Student: The target is a polymerase beta nucleotidyltransferase domain-containing protein from the Patescibacteria group: MLYFITMKTVLNPHFIRTIITHSSKETDIVAAYLFGSYAYGKPTNTSDIDLGFLCLSKQSVPIVAFSSNVSRALPEKEVDVVIADLTDKPLLLTEIIKGKLIYEKSADERILLETRIRKLNEDYTHLMRIKAYYLNKSFTEGIYAVK

The starting minibinder is: SSFFARRGTPAGRERMRRLRRYEDLFEEAWDLLQAGRTAEARRRWRRAREVAPSPEDLREAFGPFPLN

The predicted pose of the binder on its target:
């Protein structure tokens, strides 16, 4: 409920058009999302707008120039631009794709990349749960060790 | 500064900072345990649990089976 109200104030036609315009100029950018506090938090007038851009390879995107161009085109709010690919941490990738989709190069490419991200996160969290079991076991045994 | 540190409200930035710190301590504890440095692993794991985000934040970040 709350984030939809916040998203309405940010996702105006000019904002959306700006994101689409800059994203479409970079062939390696597959999708763009609004995420973070504006998607799931309680933003204030001083809150940063978190924009996540999924790409095939960060090395193929002029990250500094792209980030600067997007930020300068949206002067009313401070924009935090994140450009990410599959080498980034699964937690970051998952937070981005949980956001509100603004731009997709093509639905097939976006769905494929999101599916790969969800799979990576499933594998990562599965391994974390196994590791947590052994860490908890070692911690508990250390507490009750008599010798 | 890290791109995590610039996300949203002060509360939102603190949430992301806590998740990252927890993840880092978690992986450090695991690496120490695998290296046979068990006492050091326990200290890192205790610190990870002390800074752990709420159960809700953990579930949201890592899925329906939250880490404890």
């Amino acid at each position: 409920m709350l984030y939809f109200i916040t998203m309405k104030t940010v996702l105006n036609p000019h904002f959306i058009r700006t994101i689409i315009t800059h994203s479409s100029k970079e062939t390696d950018i597959v999708a763009a999302y609004l995420f973070g506090s504006y998607a799931y938090g309680k933003p204030t007038n001083t809150s940063d707008i978190d924009l996540g851009f999924l790409c095939l390879s960060k090395q193929s995107v002029p990250i500094v120039a792209f980030s600067s161009n997007v930020s300068r085109a949206l002067p009313e709010k401070e924009v935090d631009v994140v450009i990410a690919d599959l080498t980034d941490k699964p937690l970051l990738l998952t937070e981005i794709i949980k956001g509100k989709l603004i731009y997709e190069k093509s639905a097939d490419e976006r769905i494929l990349l999101e599916t790969r991200i969800r799979k990576l996160n499933e594998d990562y969290t599965h391994l974390m749960r196994i590791k947590a079991y052994y860490l908890n076991k070692s911690f508990t045994e250390g507490i009750y060790a008599v010798k | 500064s890290s791109f995590f540190a610039r996300r949203g409200t002060p509360a939102g930035r603190e949430r992301m900072r806590r998740l990252r710190r927890y993840e880092d301590l978690f992986e450090e504890a695991w690496d120490l345990l695998q290296a046979g440095r068990t006492a050091e692993a326990r200290r890192r794991w205790r610190r990870a649990r002390e800074v752990a985000p709420s159960p809700e934040d953990l579930r949201e970040a890592f899925g329906p089976f939250p880490l404890n």

Where do they meet?

Tutor: Mainly along the target's helical stretch from Tyr124 to Phe139, with a second patch around its Leu91, Glu95 and Lys98. Every structure and outcome here comes from prediction, and no binding was measured. Each step changes the binder and is compared with the reference, the best design so far.

Student: Will the target be bound less tightly after Arg20→Leu/Phe62→Glu?

Tutor: No, about equally tightly, by prediction. Phe62, in the binder's fourth helix, lies against target Leu91, Tyr124, Thr125 and Met128, and glutamate gives that up. In the second helix, Leu20 reaches target Lys89 and Leu91, where arginine had no lasting partner. The pose shifts, and gain may offset loss. We keep the starting design.

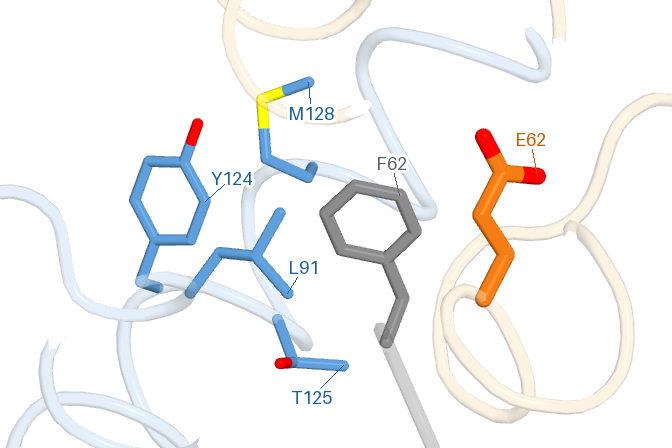
Phe62→Glu near target Leu91, Tyr124, Thr125 and Met128, with the old side chain gray, the new one orange and target residues blue. Each close-up shows one of several predicted models, with close polar atoms joined by dashes; the description keeps to bonds found in a majority of the models.

Student: Suppose Leu19→Val/Phe62→Met were introduced. What would happen to binding?

Tutor: It would probably weaken. Binder position 19 only grazes target Leu91 either way. Met62 keeps target Leu91 and Met128 but loses Tyr124 and Thr125, so the flexible chain may cover this surface less well than a ring. Neither change stays.

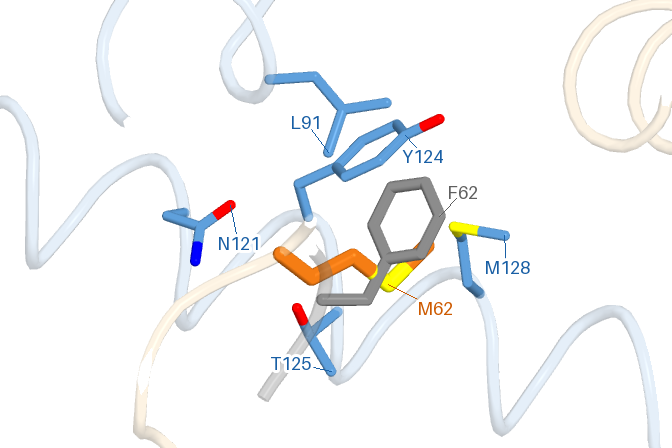
Phe62→Met beside target Leu91, Asn121, Tyr124, Thr125 and Met128.

Student: After Phe26→Met/Glu27→Phe, does binding go down?

Tutor: No, predicted binding stays level. In the binder's second helix, Met26 retains target Met128, Lys131 and Ala132 but loses Leu135. Phe27 trades a salt bridge with target Lys131 for packing against Tyr124, Met128 and Lys131, perhaps an even exchange. The reference stands.

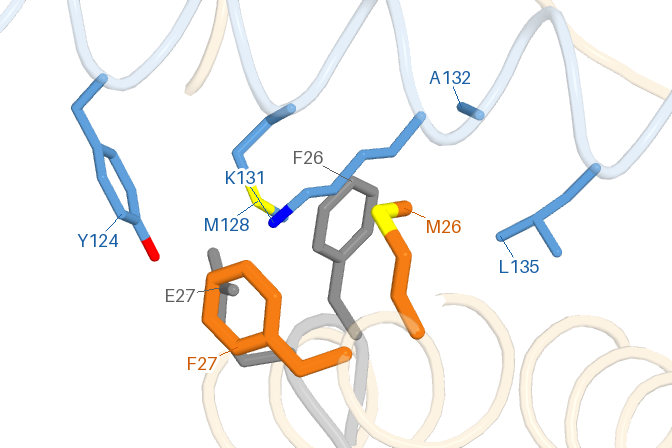
Phe26→Met/Glu27→Phe with target Tyr124, Met128, Lys131, Ala132 and Leu135.

Student: Does Gly8→Asp/Ala29→Trp/Trp45→Glu tend to improve or spoil binding?

Tutor: It spoils predicted binding badly, leaving no reliable placement of the binder. Ala29 and the third helix's Trp45 both rested on target Leu135, and Trp45 also covered Asn136 and Phe139. Crowding at 29, charge against a hydrophobic surface at 45, or a stiffer loop at 8 could each contribute. All are dropped.

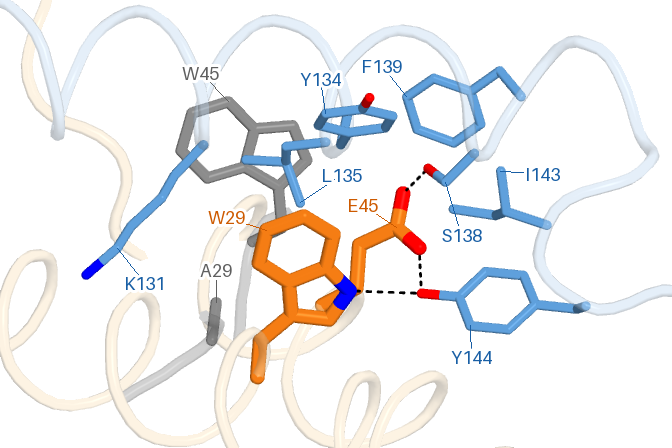
Trp45→Glu and Ala29→Trp near target Tyr134, Leu135 and Phe139.

Student: How does Arg20→Tyr/Glu23→Ala affect recognition of the target?

Tutor: Predicted recognition improves. Tyr20 lays its ring against target Lys89, Leu91 and Leu92 and hydrogen-bonds to the Leu92 backbone. Ala23 surrenders glutamate's hydrogen bond to target Tyr124, and the pose moves. The new packing plausibly outweighs that loss, though the changes came together. This becomes the reference.

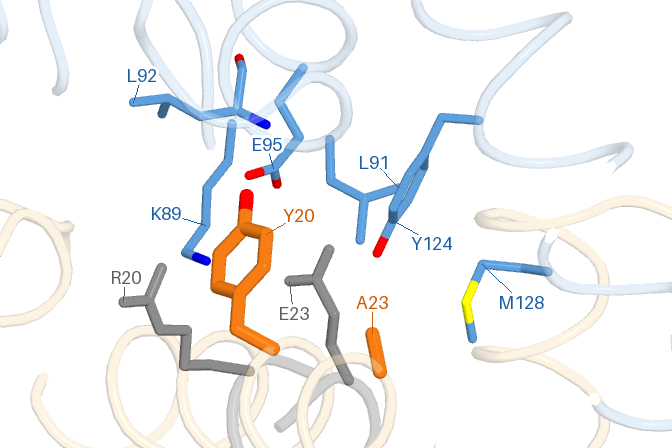
Arg20→Tyr/Glu23→Ala with target Lys89, Leu91, Leu92 and Tyr124.

Student: What consequence does Arg7→Glu/Leu33→Val have for binding?

Tutor: Essentially none is predicted. The first helix's Arg7 touched target Phe35 and formed a salt bridge with Glu95, while Glu7 finds no partner. Binder position 33 swaps target Tyr144 for Phe139. That bridge seems dispensable, but the reference stays.

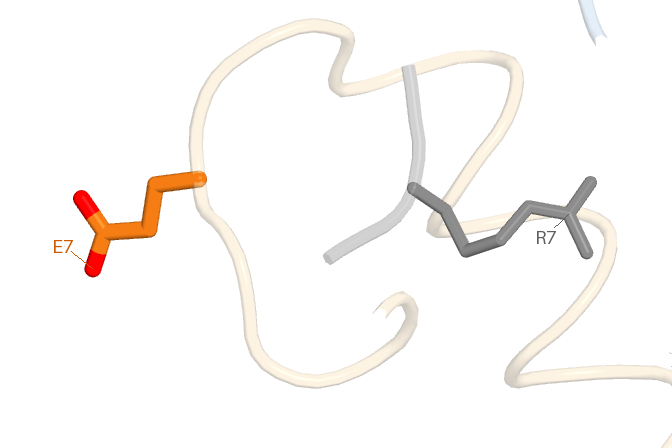
Arg7→Glu, with the old binder laid onto the new pose and no target residue close enough to draw.

Student: Will the target be held less tightly after Ala23→Glu/Ala61→Ile?

Tutor: No, the model has it held about equally. Glu23 recovers the hydrogen bond to target Tyr124, and Ile61 settles against target Leu91. Meanwhile binder Tyr20 loses target Leu91 and Leu92, which may cancel those gains. Neither change is kept.

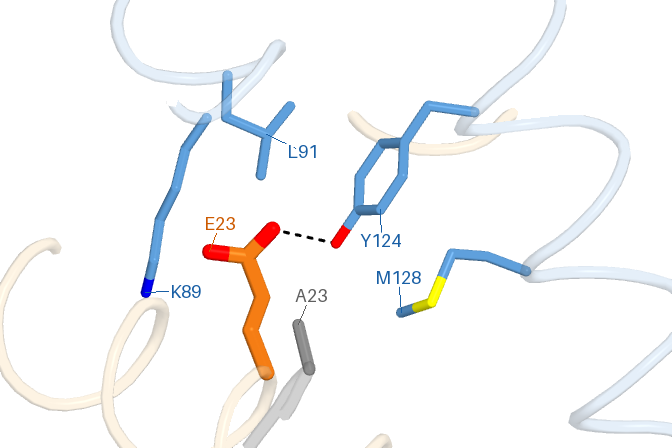
Ala23→Glu near target Lys89, Leu91, Tyr124 and Met128.

Student: Suppose we made Glu27→His/Phe65→Met. What then?

Tutor: Binding would probably weaken. His27 replaces the salt bridge to target Lys131 with a hydrogen bond and also reaches Tyr124 and Leu127. In the binder's closing loop, Phe65 covered target Met128, Arg129 and Ala132, whereas methionine keeps only Arg129. Losing that ring may be the greater cost. We keep the reference.

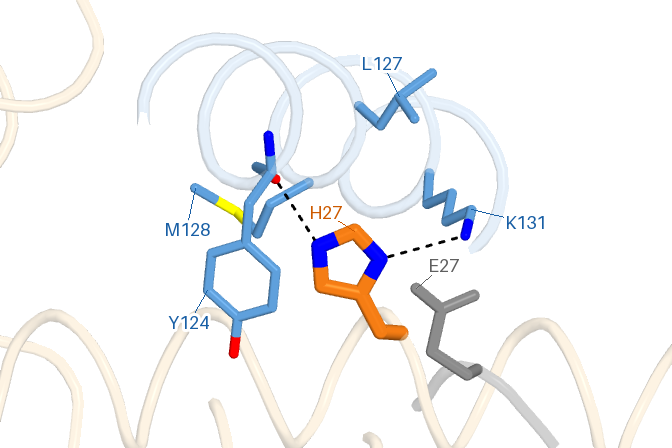
Glu27→His among target Tyr124, Leu127, Met128 and Lys131.

Student: Does binding drop with Leu19→Ile/Glu27→Ile?

Tutor: No, it is predicted to stay level. Ile19 loosens against target Leu91, and Ile27 keeps target Met128 without the Lys131 salt bridge. New packing elsewhere, including binder Ala23 on target Met128, may compensate. Nothing carries forward.

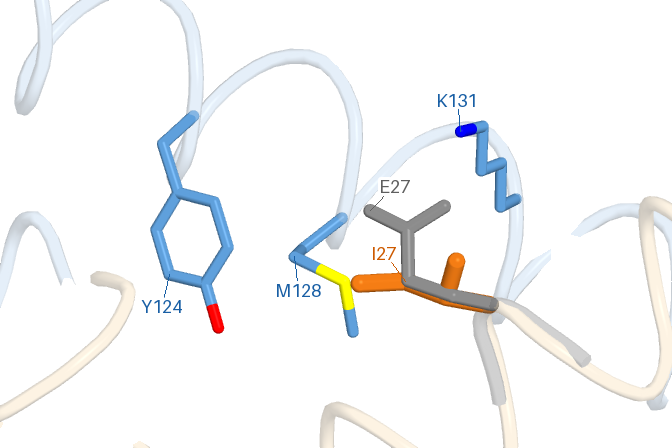
Glu27→Ile beside target Tyr124, Met128 and Lys131.

Student: Would Met16→Arg/Ala29→Leu improve or spoil binding?

Tutor: It tends to spoil it in the model. Arg16 keeps methionine's contact with target Glu95 and adds Phe35 and a salt bridge to Asp50. Leu29 still touches target Leu135, but the pose shifts and binder Trp45 loses target Thr140. The contacts don't clearly explain the decline, although extra bulk at 29 is a suspect. Both are discarded.

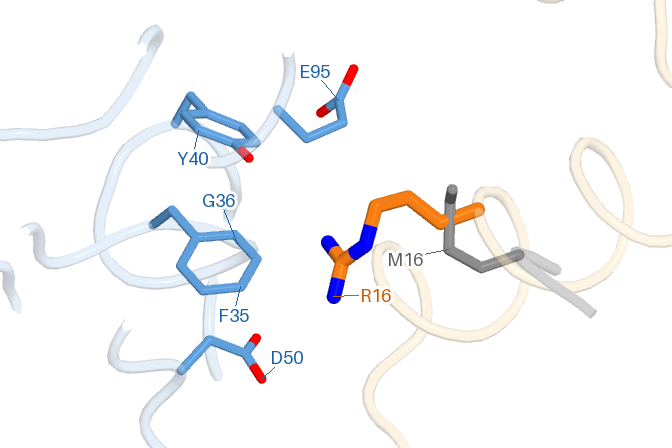
Met16→Arg near target Phe35, Asp50 and Glu95.

Student: What is the effect of Phe26→Tyr/Pro66→Glu on recognition?

Tutor: Computed recognition looks essentially the same. Tyr26 leaves target Met128 but gains a hydrogen bond to Asn136. In the closing loop, Glu66 gives up proline's snug fit against target Arg129, Ala132 and Tyr133. New hydrogen bonding may balance lost packing, and the reference remains.

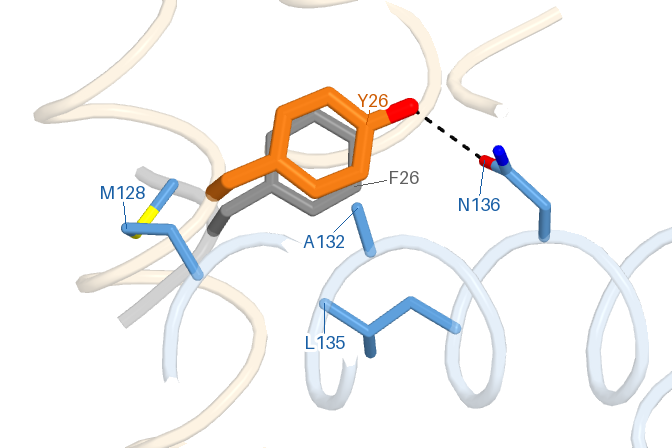
Phe26→Tyr with target Met128, Ala132, Leu135 and Asn136.

Student: What does Thr38→Gln/Gly63→Val do to binding?

Tutor: Predicted binding becomes weaker. Thr38, in the third helix, rested on target Tyr144, and glutamine loses that contact. Binder position 63 only brushes the target either way, but valine may restrict a loop that needs glycine's freedom. The pose shifts, and neither change stays.

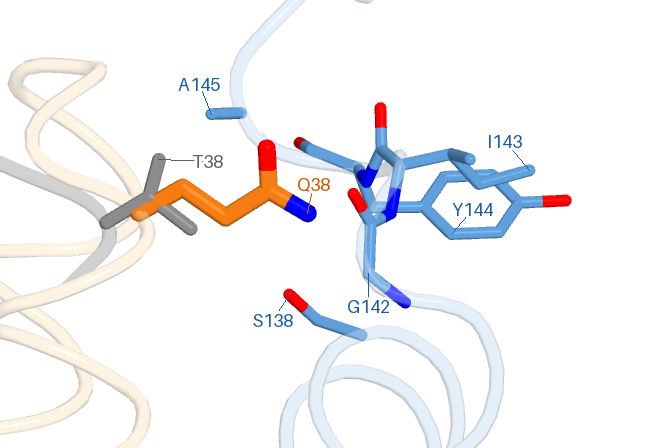
Thr38→Gln near target Ser138, Ile143 and Tyr144, with the old binder laid onto the new pose.

Student: Will binding be looser after Arg7→Ser/Tyr20→Phe/Trp45→Tyr?

Tutor: No, about as tight, by prediction. Ser7 loses the bridge to target Glu95, and Phe20 keeps target Lys89 and Leu91 but not Leu92. Tyr45 reproduces tryptophan's contacts with target Leu135, Asn136, Phe139 and Thr140, including the Asn136 hydrogen bond, suggesting that either polar aromatic serves. The reference holds.

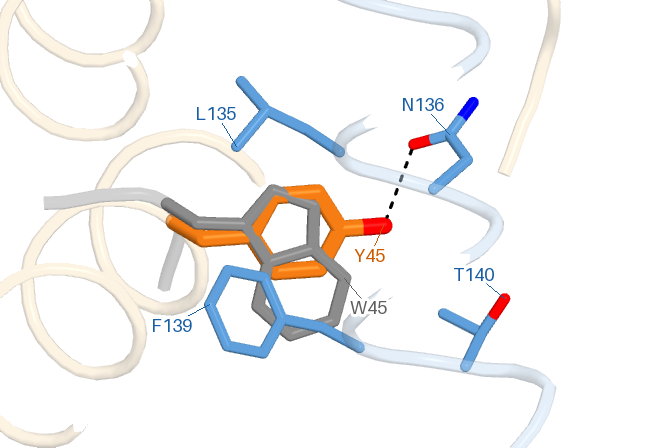
Trp45→Tyr against target Leu135, Asn136, Phe139 and Thr140.

Student: Suppose Phe26→Met/Glu27→Asp were introduced. How would binding respond?

Tutor: It would likely improve. Met26 covers target Met128, Ala132 and Leu135 just as phenylalanine did. The shorter Asp27 leaves target Met128, keeps the Lys131 salt bridge and adds a hydrogen bond to Tyr124. That pairing could explain the gain, though neither change is isolated. This is the new reference.

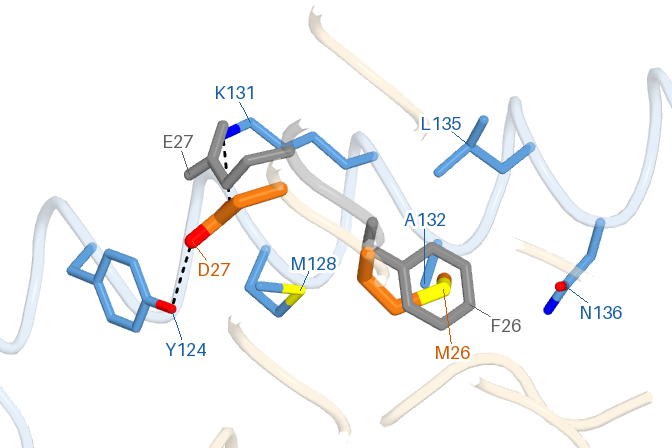
Phe26→Met/Glu27→Asp with target Tyr124, Met128, Lys131, Ala132 and Leu135.

Student: After Leu19→Tyr/Pro66→Lys, does binding go down?

Tutor: Yes, in the prediction it does. Tyr19 sits on target Leu91 as leucine did. Lys66 abandons target Arg129, Ala132 and Tyr133, and its charge may sit poorly near that arginine. Binder Tyr20 and Asp27 also lose hydrogen bonds to target Glu95 and Tyr124, respectively. Both changes are dropped.

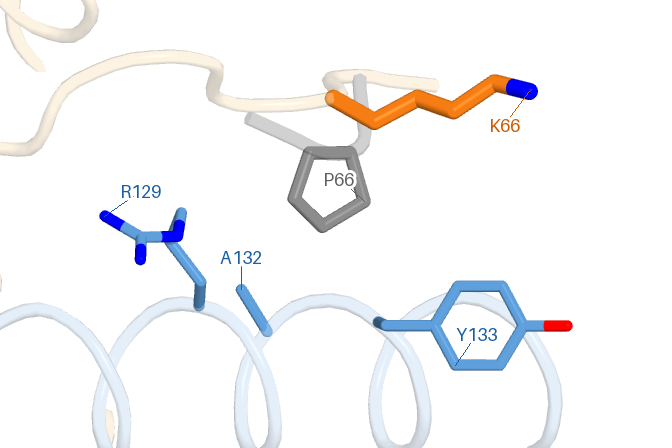
Pro66→Lys near target Arg129, Ala132 and Tyr133.

Student: Does Arg42→Leu/Leu67→Phe help or harm binding?

Tutor: It seems to do neither in the model. In the third helix, Leu42 keeps arginine's packing on target Phe139 but cannot hydrogen-bond to the Tyr144 backbone. Binder position 67 only skims target Asn136 with either side chain, so the larger ring apparently adds little. The reference is unchanged.

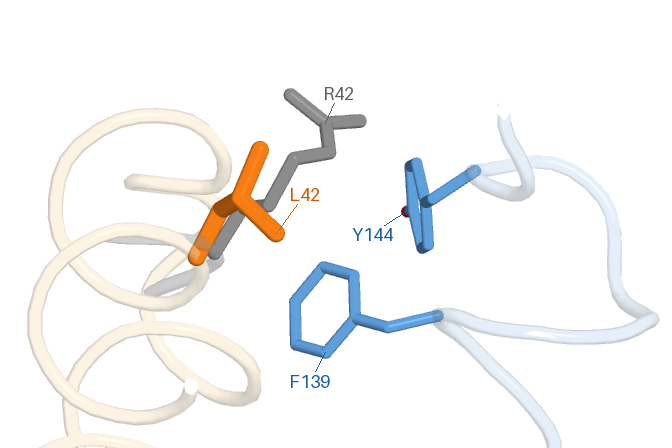
Arg42→Leu beside target Phe139 and Tyr144.

Student: How does Ser2→Asp/Arg42→Leu/Ala61→Val affect recognition?

Tutor: Recognition is predicted to improve. Near the binder's N-terminus, Asp2 forms a salt bridge with target Lys98, where serine had no steady partner. Leu42 now touches target Val146 as well as Phe139, and Val61 makes only light contact. Since Leu42 brought no gain in the previous pairing, the new bridge is a plausible contributor. All three enter the reference.

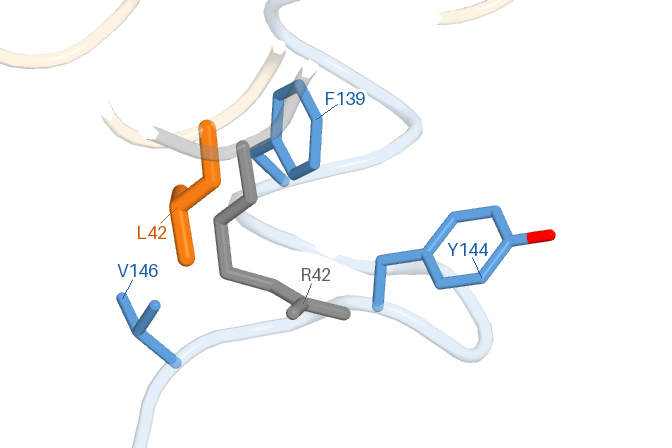
Arg42→Leu with target Phe139, Tyr144 and Val146.

Student: What consequence does Gly8→Asp/Ala23→His/Pro66→Met have?

Tutor: Predicted binding becomes much weaker. Asp8 touches target Tyr40 and His23 hydrogen-bonds to target Tyr124, but Met66 loses proline's packing and its backbone hydrogen bond to target Asn136. Binder Asp2 and Arg13 lose salt bridges to target Lys98 and Asp50. Gly8→Asp also featured in the earlier large decline, so it may distort its loop. None is retained.

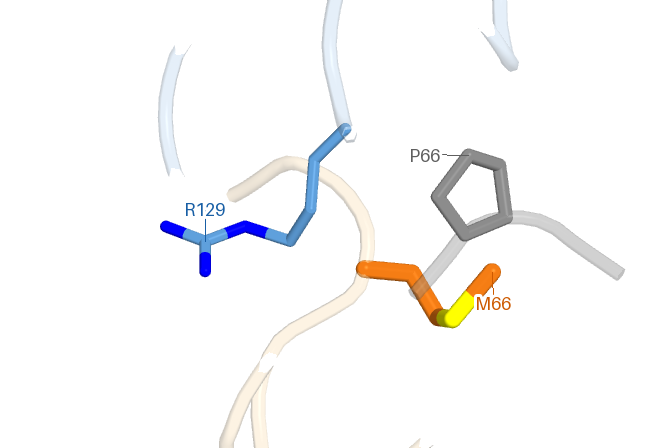
Pro66→Met near target Arg129, with the old binder laid onto the new pose.

Student: Will the target be bound less tightly after Asp27→Asn/Phe62→Arg/Asn68→Glu?

Tutor: Yes, far less tightly, by prediction. Neutral Asn27 reduces the target Lys131 salt bridge to a hydrogen bond and loses Tyr124. Arg62 forfeits the ring's hold on target Tyr124, Thr125 and Met128, while binder position 68 remains peripheral. The pose shifts, and binder Asp2 loses target Lys98. These combined losses probably explain the fall, and the reference stays.

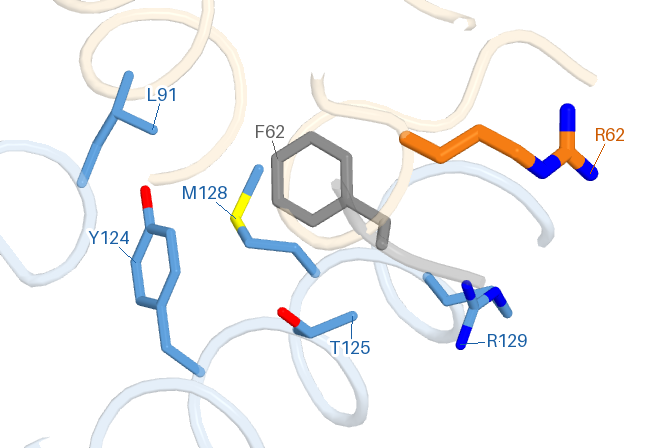
Phe62→Arg near target Leu91, Tyr124, Thr125, Met128 and Arg129.

Student: Which design is best overall?

Tutor: The one carrying Ser2→Asp/Arg20→Tyr/Glu23→Ala/Phe26→Met/Glu27→Asp/Arg42→Leu/Ala61→Val. It has a confidently modelled interface and is predicted to bind far better than the start: SDFFARRGTPAGRERMRRLYRYADLMDEAWDLLQAGRTAEALRRWRRAREVAPSPEDLREVFGPFPLN

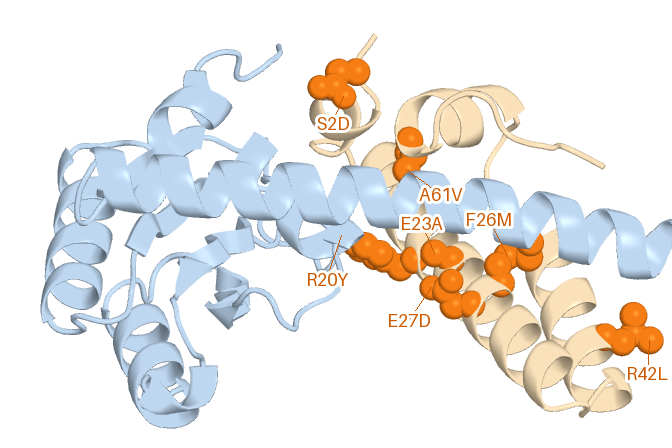
The final complex, with the target pale blue, the binder pale orange and side chains that differ from the start as orange spheres.

Student: So what does this target want from a binder?

Tutor: The predictions favor hydrophobic cover along its Tyr124 to Phe139 stretch. On the binder, that means methionine or an aromatic at 26, Trp30, tryptophan or tyrosine at 45, and Phe62, Phe65 and Pro66. They also favor an aromatic at binder position 20 against target Leu91, and aspartates at 2 and 27 facing target Lys98 and Lys131.

They lean against bulk at binder position 29, charge at 45, and replacing Gly8 or Gly63. Losing the packing at 62 or 66 is usually costly, though each tolerated glutamate when contacts were gained elsewhere. Because changes always came in groups, these single-position preferences remain inferences.